# Design review: a minibinder against THAP4

The starting design is a helical minibinder of 85 residues that sits against the peroxynitrite isomerase THAP4 from Hexapoda through its second and third helices. All structures and outcomes here are computed, not measured, so read every effect on binding as a prediction.

Target sequence: MCSDIPEILQGVGWIAGVWESTNGSGKFPTISEFSYNDHIEFVLCGKQPVLAYTGSSSHPERGNPMHLERGFLRARADKSLSFMVAHNFGLTTIEEGSVNNGVITLKSTNIGRMADAKDPQVTQIERSFRLVDNNTLEQELSMATSTTPVLSKHLKATYKRKS

Starting binder: GLKFTEEERKEAREIIKEMIEENGVIDKAEFEFLFGIADLEFMTDEEIEFAFDFFKKAYDKGKMDEEVKKDFEELEKLFEKVKKR

In silico complex, binder last:
């Protein structure tokens, strides 16, 4: 499964594969949670200490795509991580962090916007990926914006490994 | 899903945009991030229905400012008209 993973990636090799969730939930200060389906994949990029990332959420009943992500997770020898992501609505992020005992934590350090982007804008993203067991992954994401500046938990999903 | 005429779709988009601009439930960046909707002026019928479901939850829970509540009730009337066809 992950036996060919570069040594530098050994601490995060567990995330390689395809993961699907049917219990994604989002919430905001004033409303109840809503649900989404999600599909994420991490794939080795040859022998480089890099996993290619794709993410695709969809409406649970209608099936239409919602949030799409494409990016790369790069590891370093000191177990630090960089996660570089482009989002379908015109946001790009560089997120920095580390992995410890099956938990990846990442905080945005750079956020890019399309040239015609209008306020309010995303100002901060933090996320985690936690391996619950070999076939179960949890992701949480927190966000702040220029008009809602307190970092708040927005998205949460539990995934089952598909490959 | 619901079939909106071009006029109804345009009206629904404007009401949803107003509700977001009033910022009584969610700001625009949060909405775009959550739903992957880059441009409110071009929401599809499915995106309009998804936004409606989102705001209806806030409305049913009593979580809307009075201004947003009035806009939602206008949107709800439009949805009822479309559903009856």
């Amino acid at each position: 499964m992950c036996s060919d993973i570069p040594e530098i990636l050994q601490g995060v090799g567990w995330i390689a594969g395809v993961w699907e969730s049917t219990n994604g939930s989002g919430k905001f200060p004033t409303i109840s949670e809503f649900s989404y389906n999600d599909h994420i994949e991490f794939v080795l990029c040859g022998k480089q200490p890099v996993l290619a990332y794709t993410g695709s959420s969809s409406h649970p009943e209608r099936g239409n795509p919602m949030h799409l992500e494409r990016g790369f997770l790069r590891a370093r020898a000191d177990k630090s991580l960089s996660f570089m992501v482009a989002h379908n609505f015109g946001l790009t992020t560089i997120e920095e962090g580390s992995v410890n005992n099956g938990v990846i934590t990442l905080k945005s350090t750079n956020i890019g916007r399309m040239a015609d982007a209008k306020d309010p804008q995303v100002t901060q993203i933090e996320r985690s990926f936690r391996l619950v067991d070999n076939n179960t992954l949890e992701q949480e994401l927190s966000m702040a914006t220029s008009t809602t500046p307190v970092l708040s938990k927005h998205l949460k999903a539990t995934y089952k490994r598909k490959s | 899903g619901l079939k909106f005429t071009e006029e109804e779709r345009k009206e629904a988009r404007e009401i949803i945009k107003e509700m977001i601009e009033e910022n009584g439930v969610i700001d625009k960046a949060e909405f775009e991030f959550l739903f992957g909707i880059a441009d409110l002026e071009f929401m599809t019928d499915e995106e309009i229905e998804f936004a409606f479901d989102f705001f209806k939850k806030a409305y049913d829970k009593g979580k809307m400012d009075e201004e947003v509540k009035k806009d939602f009730e206008e949107l709800e009337k439009l949805f009822e008209k479309v559903k009856k066809r």

On binder helix 2, F33 reaches into a largely hydrophobic pocket that includes target H67, F89, L91 and M143, while binder D27 hydrogen-bonds to a cluster of target threonines. Helix 3 lays F54 against target F28, I31 and F34, and pairs its E49 and D53 with target R62. Each mutant is made from the parent, the best binder so far.

## D27->V + E30->K

Binder D27 hydrogen-bonds to target T145, T147 and T148; binder E30 bonds to T148 and rests against target F28, M143 and H154. What the pair produces is far weaker predicted binding, with no reliable pose. Losing both carboxylates beside the threonines may be responsible.

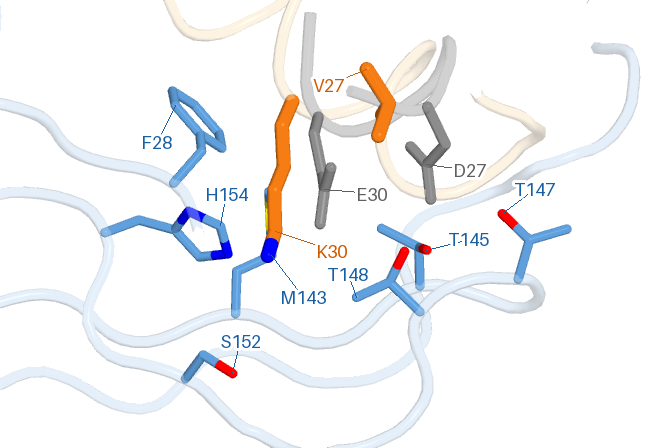
D27->V + E30->K near target F28, T145, T147 and T148, with old side chains gray, new ones orange and target residues blue. These views use one predicted model apiece and draw its polar contacts as dashes; a bond that most other predictions lack is treated as absent in the text.

## L34->H + A58->P

Binder L34 lies against target F28, F34 and L155, and binder A58 grazes target I31. Following these mutations, modelled binding is sharply reduced. Histidine may be too polar for this patch, and proline may distort helix 3.

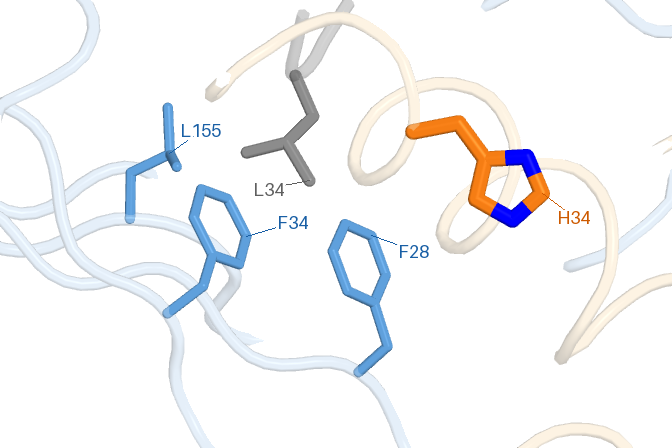
L34->H beside target F28, F34 and L155.

## D27->G + A38->F

Binder D27 touches target P120 as well as the threonines, and binder loop residue A38 meets target F89. With both replaced, binding drops, per model. The placement is uncertain, but glycine gives up side-chain hydrogen bonds and phenylalanine could crowd the loop.

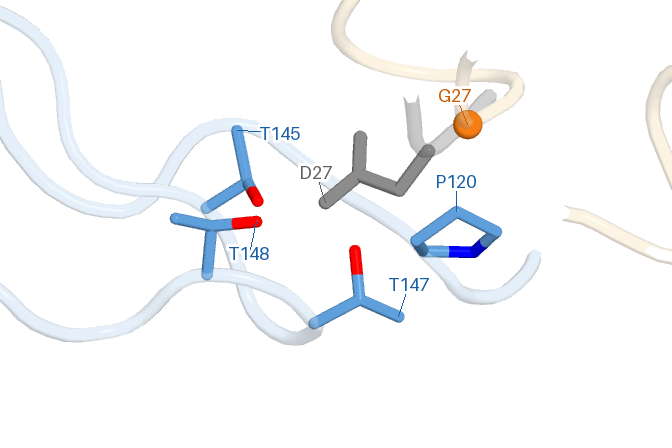
D27->G with target P120, T145, T147 and T148.

## A29->I + K57->R

Binder A29 nestles against target P120, Q121 and T145, while binder K57 hydrogen-bonds to the backbone of target E33. This mutant's predicted affinity sinks far below the parent's. A branched side chain may not fit in alanine's space, though the arginine could also contribute.

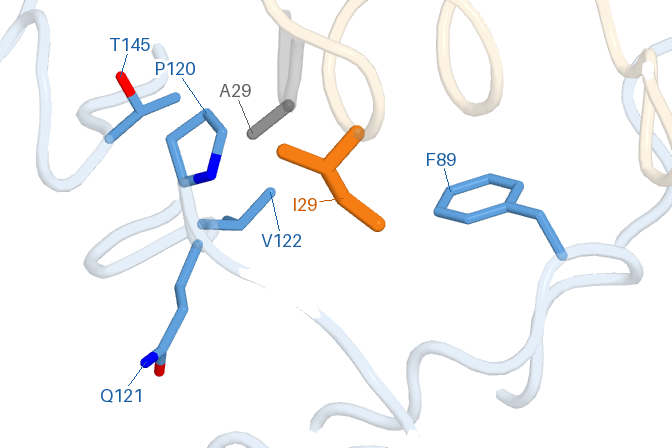
A29->I among target P120, Q121, V122 and T145.

## D27->V + E30->H + F50->D

Binder D27 and E30 engage the target threonines, and binder F50 leans on target H59 and M66. In terms of computed binding, the combination is a step backward. No dependable pose emerges to show which mutation is responsible.

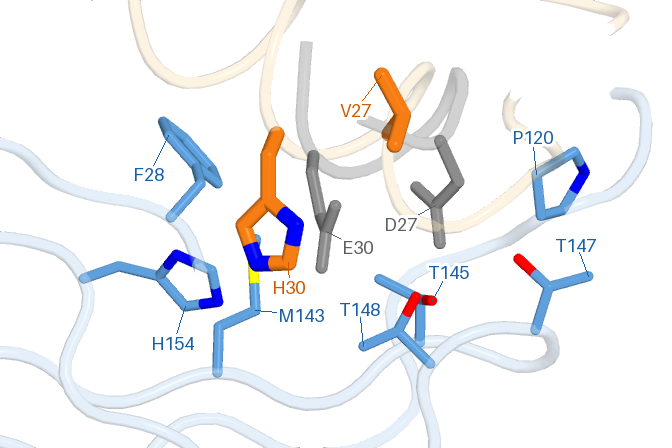
D27->V + E30->H near target F28, T145, T147 and H154.

## F50->D + K61->N

Binder F50 contacts target H59 and M66, and binder K61 only brushes target S32. The result is tighter predicted binding, and this mutant becomes the parent.

Binder D50 forms a salt bridge with target R62 and a hydrogen bond with target N64, while binder N61 bonds to target S32. These polar pairings apparently outweigh the loss of binder A29's contact with target P120 and binder E30's bond to target T148. Neither mutation can be credited alone.

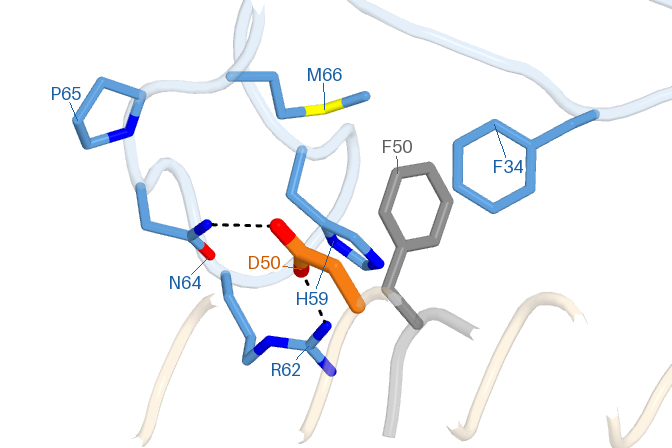
F50->D beside target H59, R62, N64 and M66.

## E32->W + G36->T

Binder E32 rests on target F89, and the backbone of binder G36 hydrogen-bonds to target N88. After these mutations, expected binding is greatly reduced. Tryptophan may be too bulky, or the loop may need glycine's flexibility.

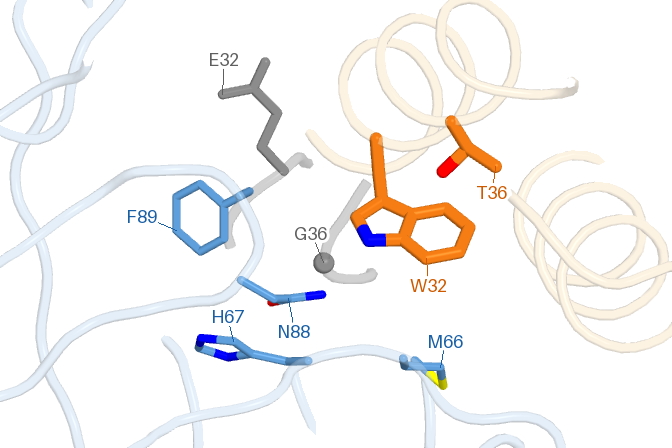
E32->W + G36->T with target M66, H67, N88 and F89.

## D53->I + K57->Y

Binder D53 hydrogen-bonds to target H59 and pairs with target R62; binder K57 skims target S32 through S35. Binding drops steeply in the model. Isoleucine can make neither of aspartate's polar interactions, a plausible cost, while tyrosine's share is unknown.

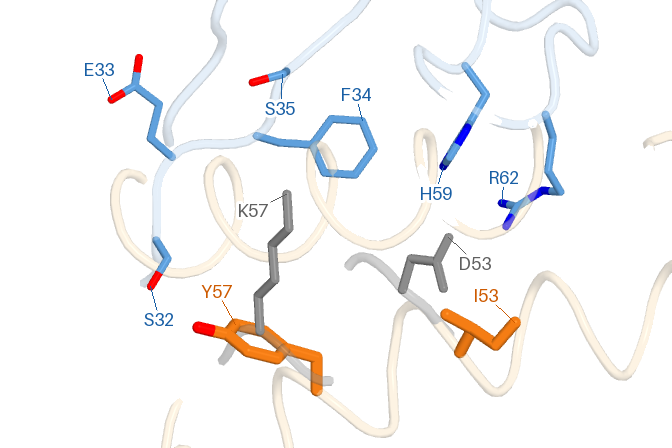
D53->I + K57->Y near target S32, E33, H59 and R62.

## V25->F + F35->Y

The backbone of binder V25 bonds to target T30, and binder F35 sits against target F34 and M66. The mutant's computed affinity falls far below the parent's. Added bulk or a poorly accommodated hydroxyl could matter, but the contacts offer no clear explanation.

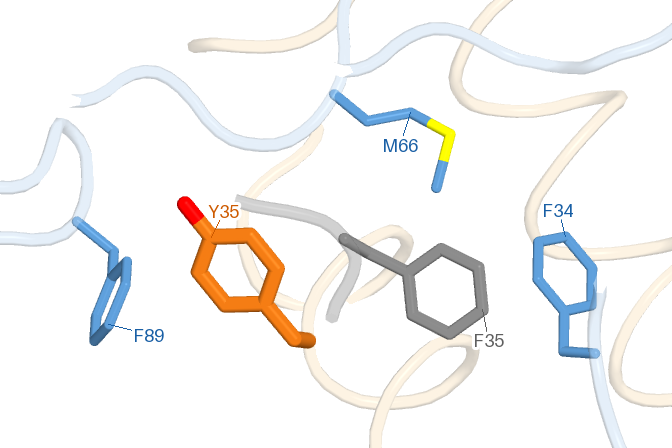
F35->Y beside target F34, M66 and F89.

## E30->R + F33->G

Binder E30 touches target F28 and M143, while binder F33 fills the pocket around target H67, F89 and L91. For predicted binding, this is a large step backward. Glycine would leave the pocket empty and loosen the helix, and arginine may add a penalty of its own.

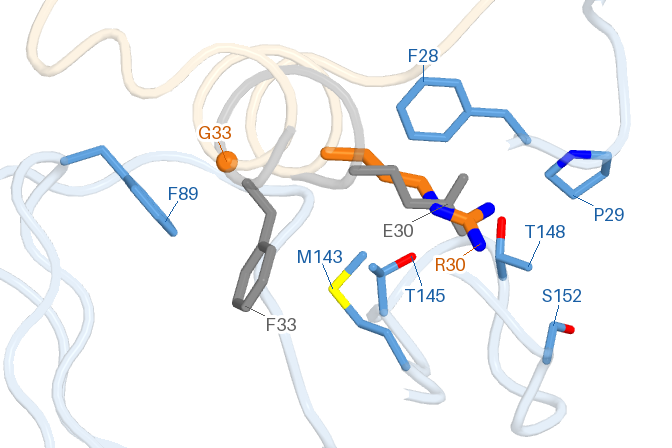
E30->R + F33->G with target F28, F89, M143 and T145.

## E30->F + E49->Q + K63->S

Binder E30 meets target F28 and M143, binder E49 forms a salt bridge with target R62, and binder K63 touches target I31. Together the mutations produce much weaker modelled binding. Crowding at position 30 and the lost charge pair are both possible causes.

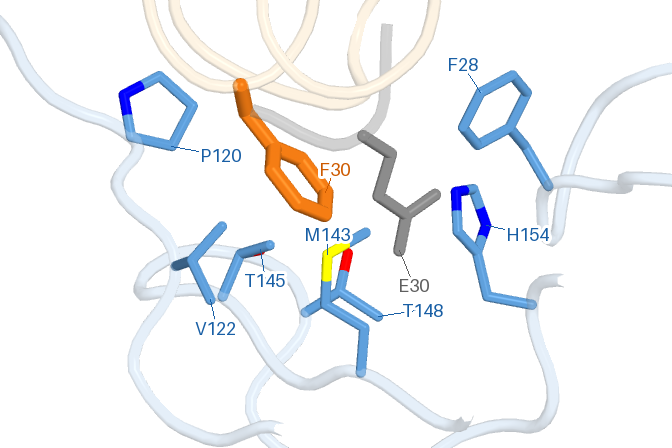
E30->F among target F28, M143, T148 and H154.

## K28->E + L34->F

Binder K28 lies along target P120, and binder L34 contacts target F28 and F34. Following this pair, predicted binding is strongly reduced, with no trustworthy pose. Reversing a charge near target D119 could be unfavorable, but this mutant does not separate the two effects.

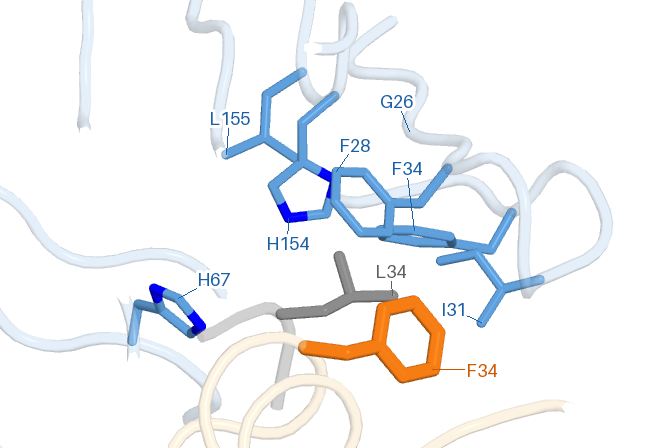
L34->F near target G26, F28, F34 and L155.

## K28->D + E30->L

Binder K28 contacts target P120, and binder E30 contacts target F28 and M143. With these swapped, binding plunges, per model. An acid at position 28 again accompanies a loss, though leucine may also lack the polarity that position 30 prefers.

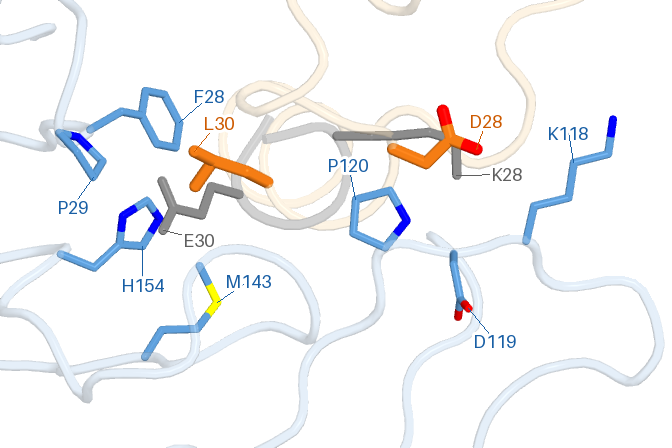
K28->D + E30->L with target F28, D119, P120 and M143.

## E30->D + E49->Q + D50->R

Binder E30 sits by target F28 and M143, while binder E49 and D50 both pair with target R62. This mutant's expected affinity sinks far below the parent's. Removing those acids and placing arginine beside arginine probably trades attraction for repulsion; the effect of shortening E30 is unresolved.

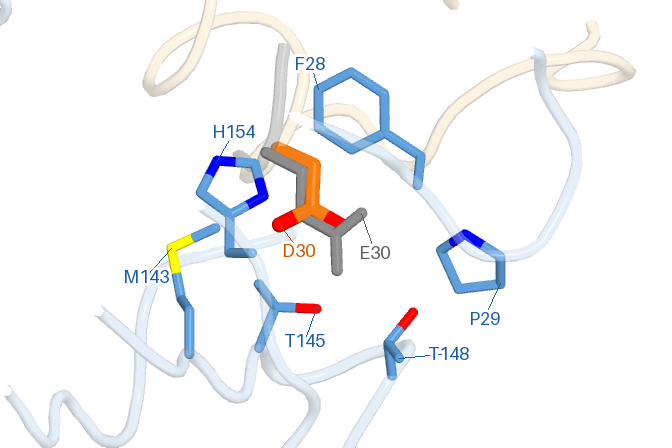
E30->D beside target F28, P29, M143 and H154.

## I26->D + E30->H + E32->R

Binder I26 just reaches target I31, binder E30 meets target F28 and M143, and binder E32 rests on target F89. In terms of predicted binding, this is a large improvement, and the mutant becomes the parent.

Binder D26 touches target P29 and hydrogen-bonds to target T147. Binder H30 keeps glutamate's neighbors and adds target P29 and H154, with a backbone hydrogen bond to the latter. Binder R32 bonds to the backbone of target K118 and D119, a loop that probably suits its long reach and hydrogen-bond donors.

Nearby, binder D27 trades target T145 for T30, which binder V25 releases, and binder A29 regains target P120. E30->H also appears in an earlier losing mutant, so any benefit may depend on its companions.

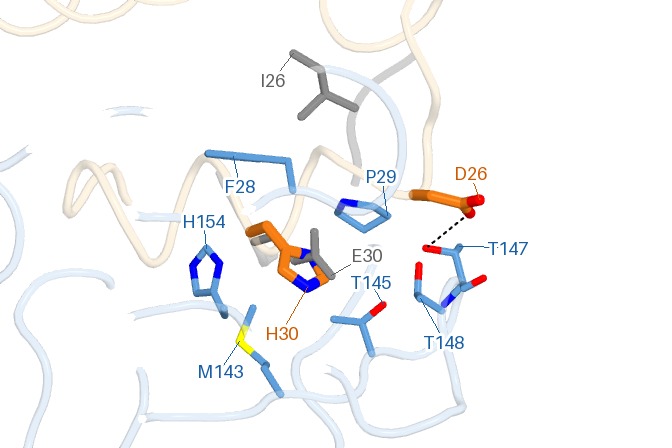
I26->D + E30->H near target F28, P29, T147 and H154.

## L34->F + F54->L

Binder L34 now touches target F28, F34, Y36 and M66, and binder F54 covers target F28, I31 and F34. What this exchange produces is tighter computed binding, and both mutations are kept.

Binder F34 extends to target G26, H154 and L155, while binder L54 retains its predecessor's partners. Binder F55 replaces binder N23 against target I31, and binder H30 loses its backbone bond. Since L34->F fares poorly alongside K28->E, context matters: the smaller L54 may make room for the ring, or the earlier loss may stem from the glutamate or the different parent.

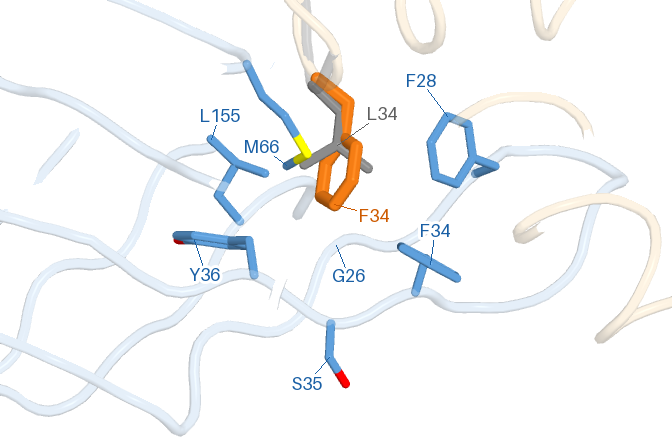
L34->F among target G26, F28, F34, Y36, M66 and L155.

## The resulting design

The best design carries I26->D + E30->H + E32->R + L34->F + F50->D + F54->L + K61->N. It is predicted to bind far better than the start, with a confidently modelled interface.

Final binder: GLKFTEEERKEAREIIKEMIEENGVDDKAHFRFFFGIADLEFMTDEEIEDAFDLFKKAYDNGKMDEEVKKDFEELEKLFEKVKKR

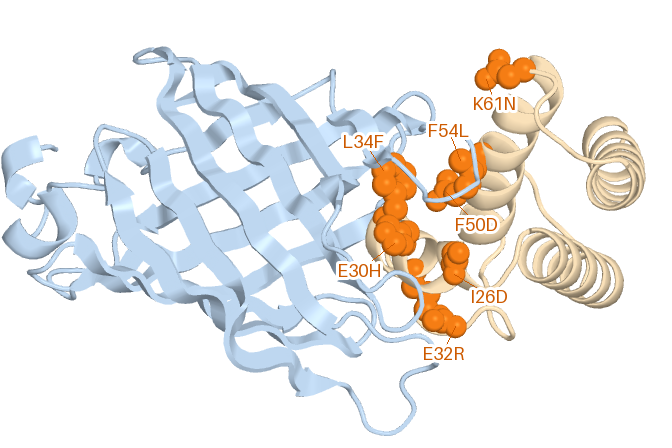
The whole final complex, with the target pale blue, the binder pale orange and side chains that differ from the start as orange spheres.

## What this target wants from a binder

The predictions favor a hydrophobic center. Binder F33 fills the pocket around target F89 and L91, while binder F34, F35 and L54 cover the patch around target F28, F34 and M66. Beside them, binder H30 fits against target H154, in the company of binder D26 and R32.

At the rim, they favor matched polar groups: acids at binder positions 49, 50 and 53 around target R62, aspartates at 26 and 27 near target P29 and T30, and arginine at 32 reaching the backbone of target K118 through P120.

The cautions come from combined mutations, so each is tentative. The predictions argue against removing binder F33 or D27, enlarging binder A29 or G36, making position 28 acidic or position 34 polar, putting proline in helix 3, and stripping the acids that face target R62.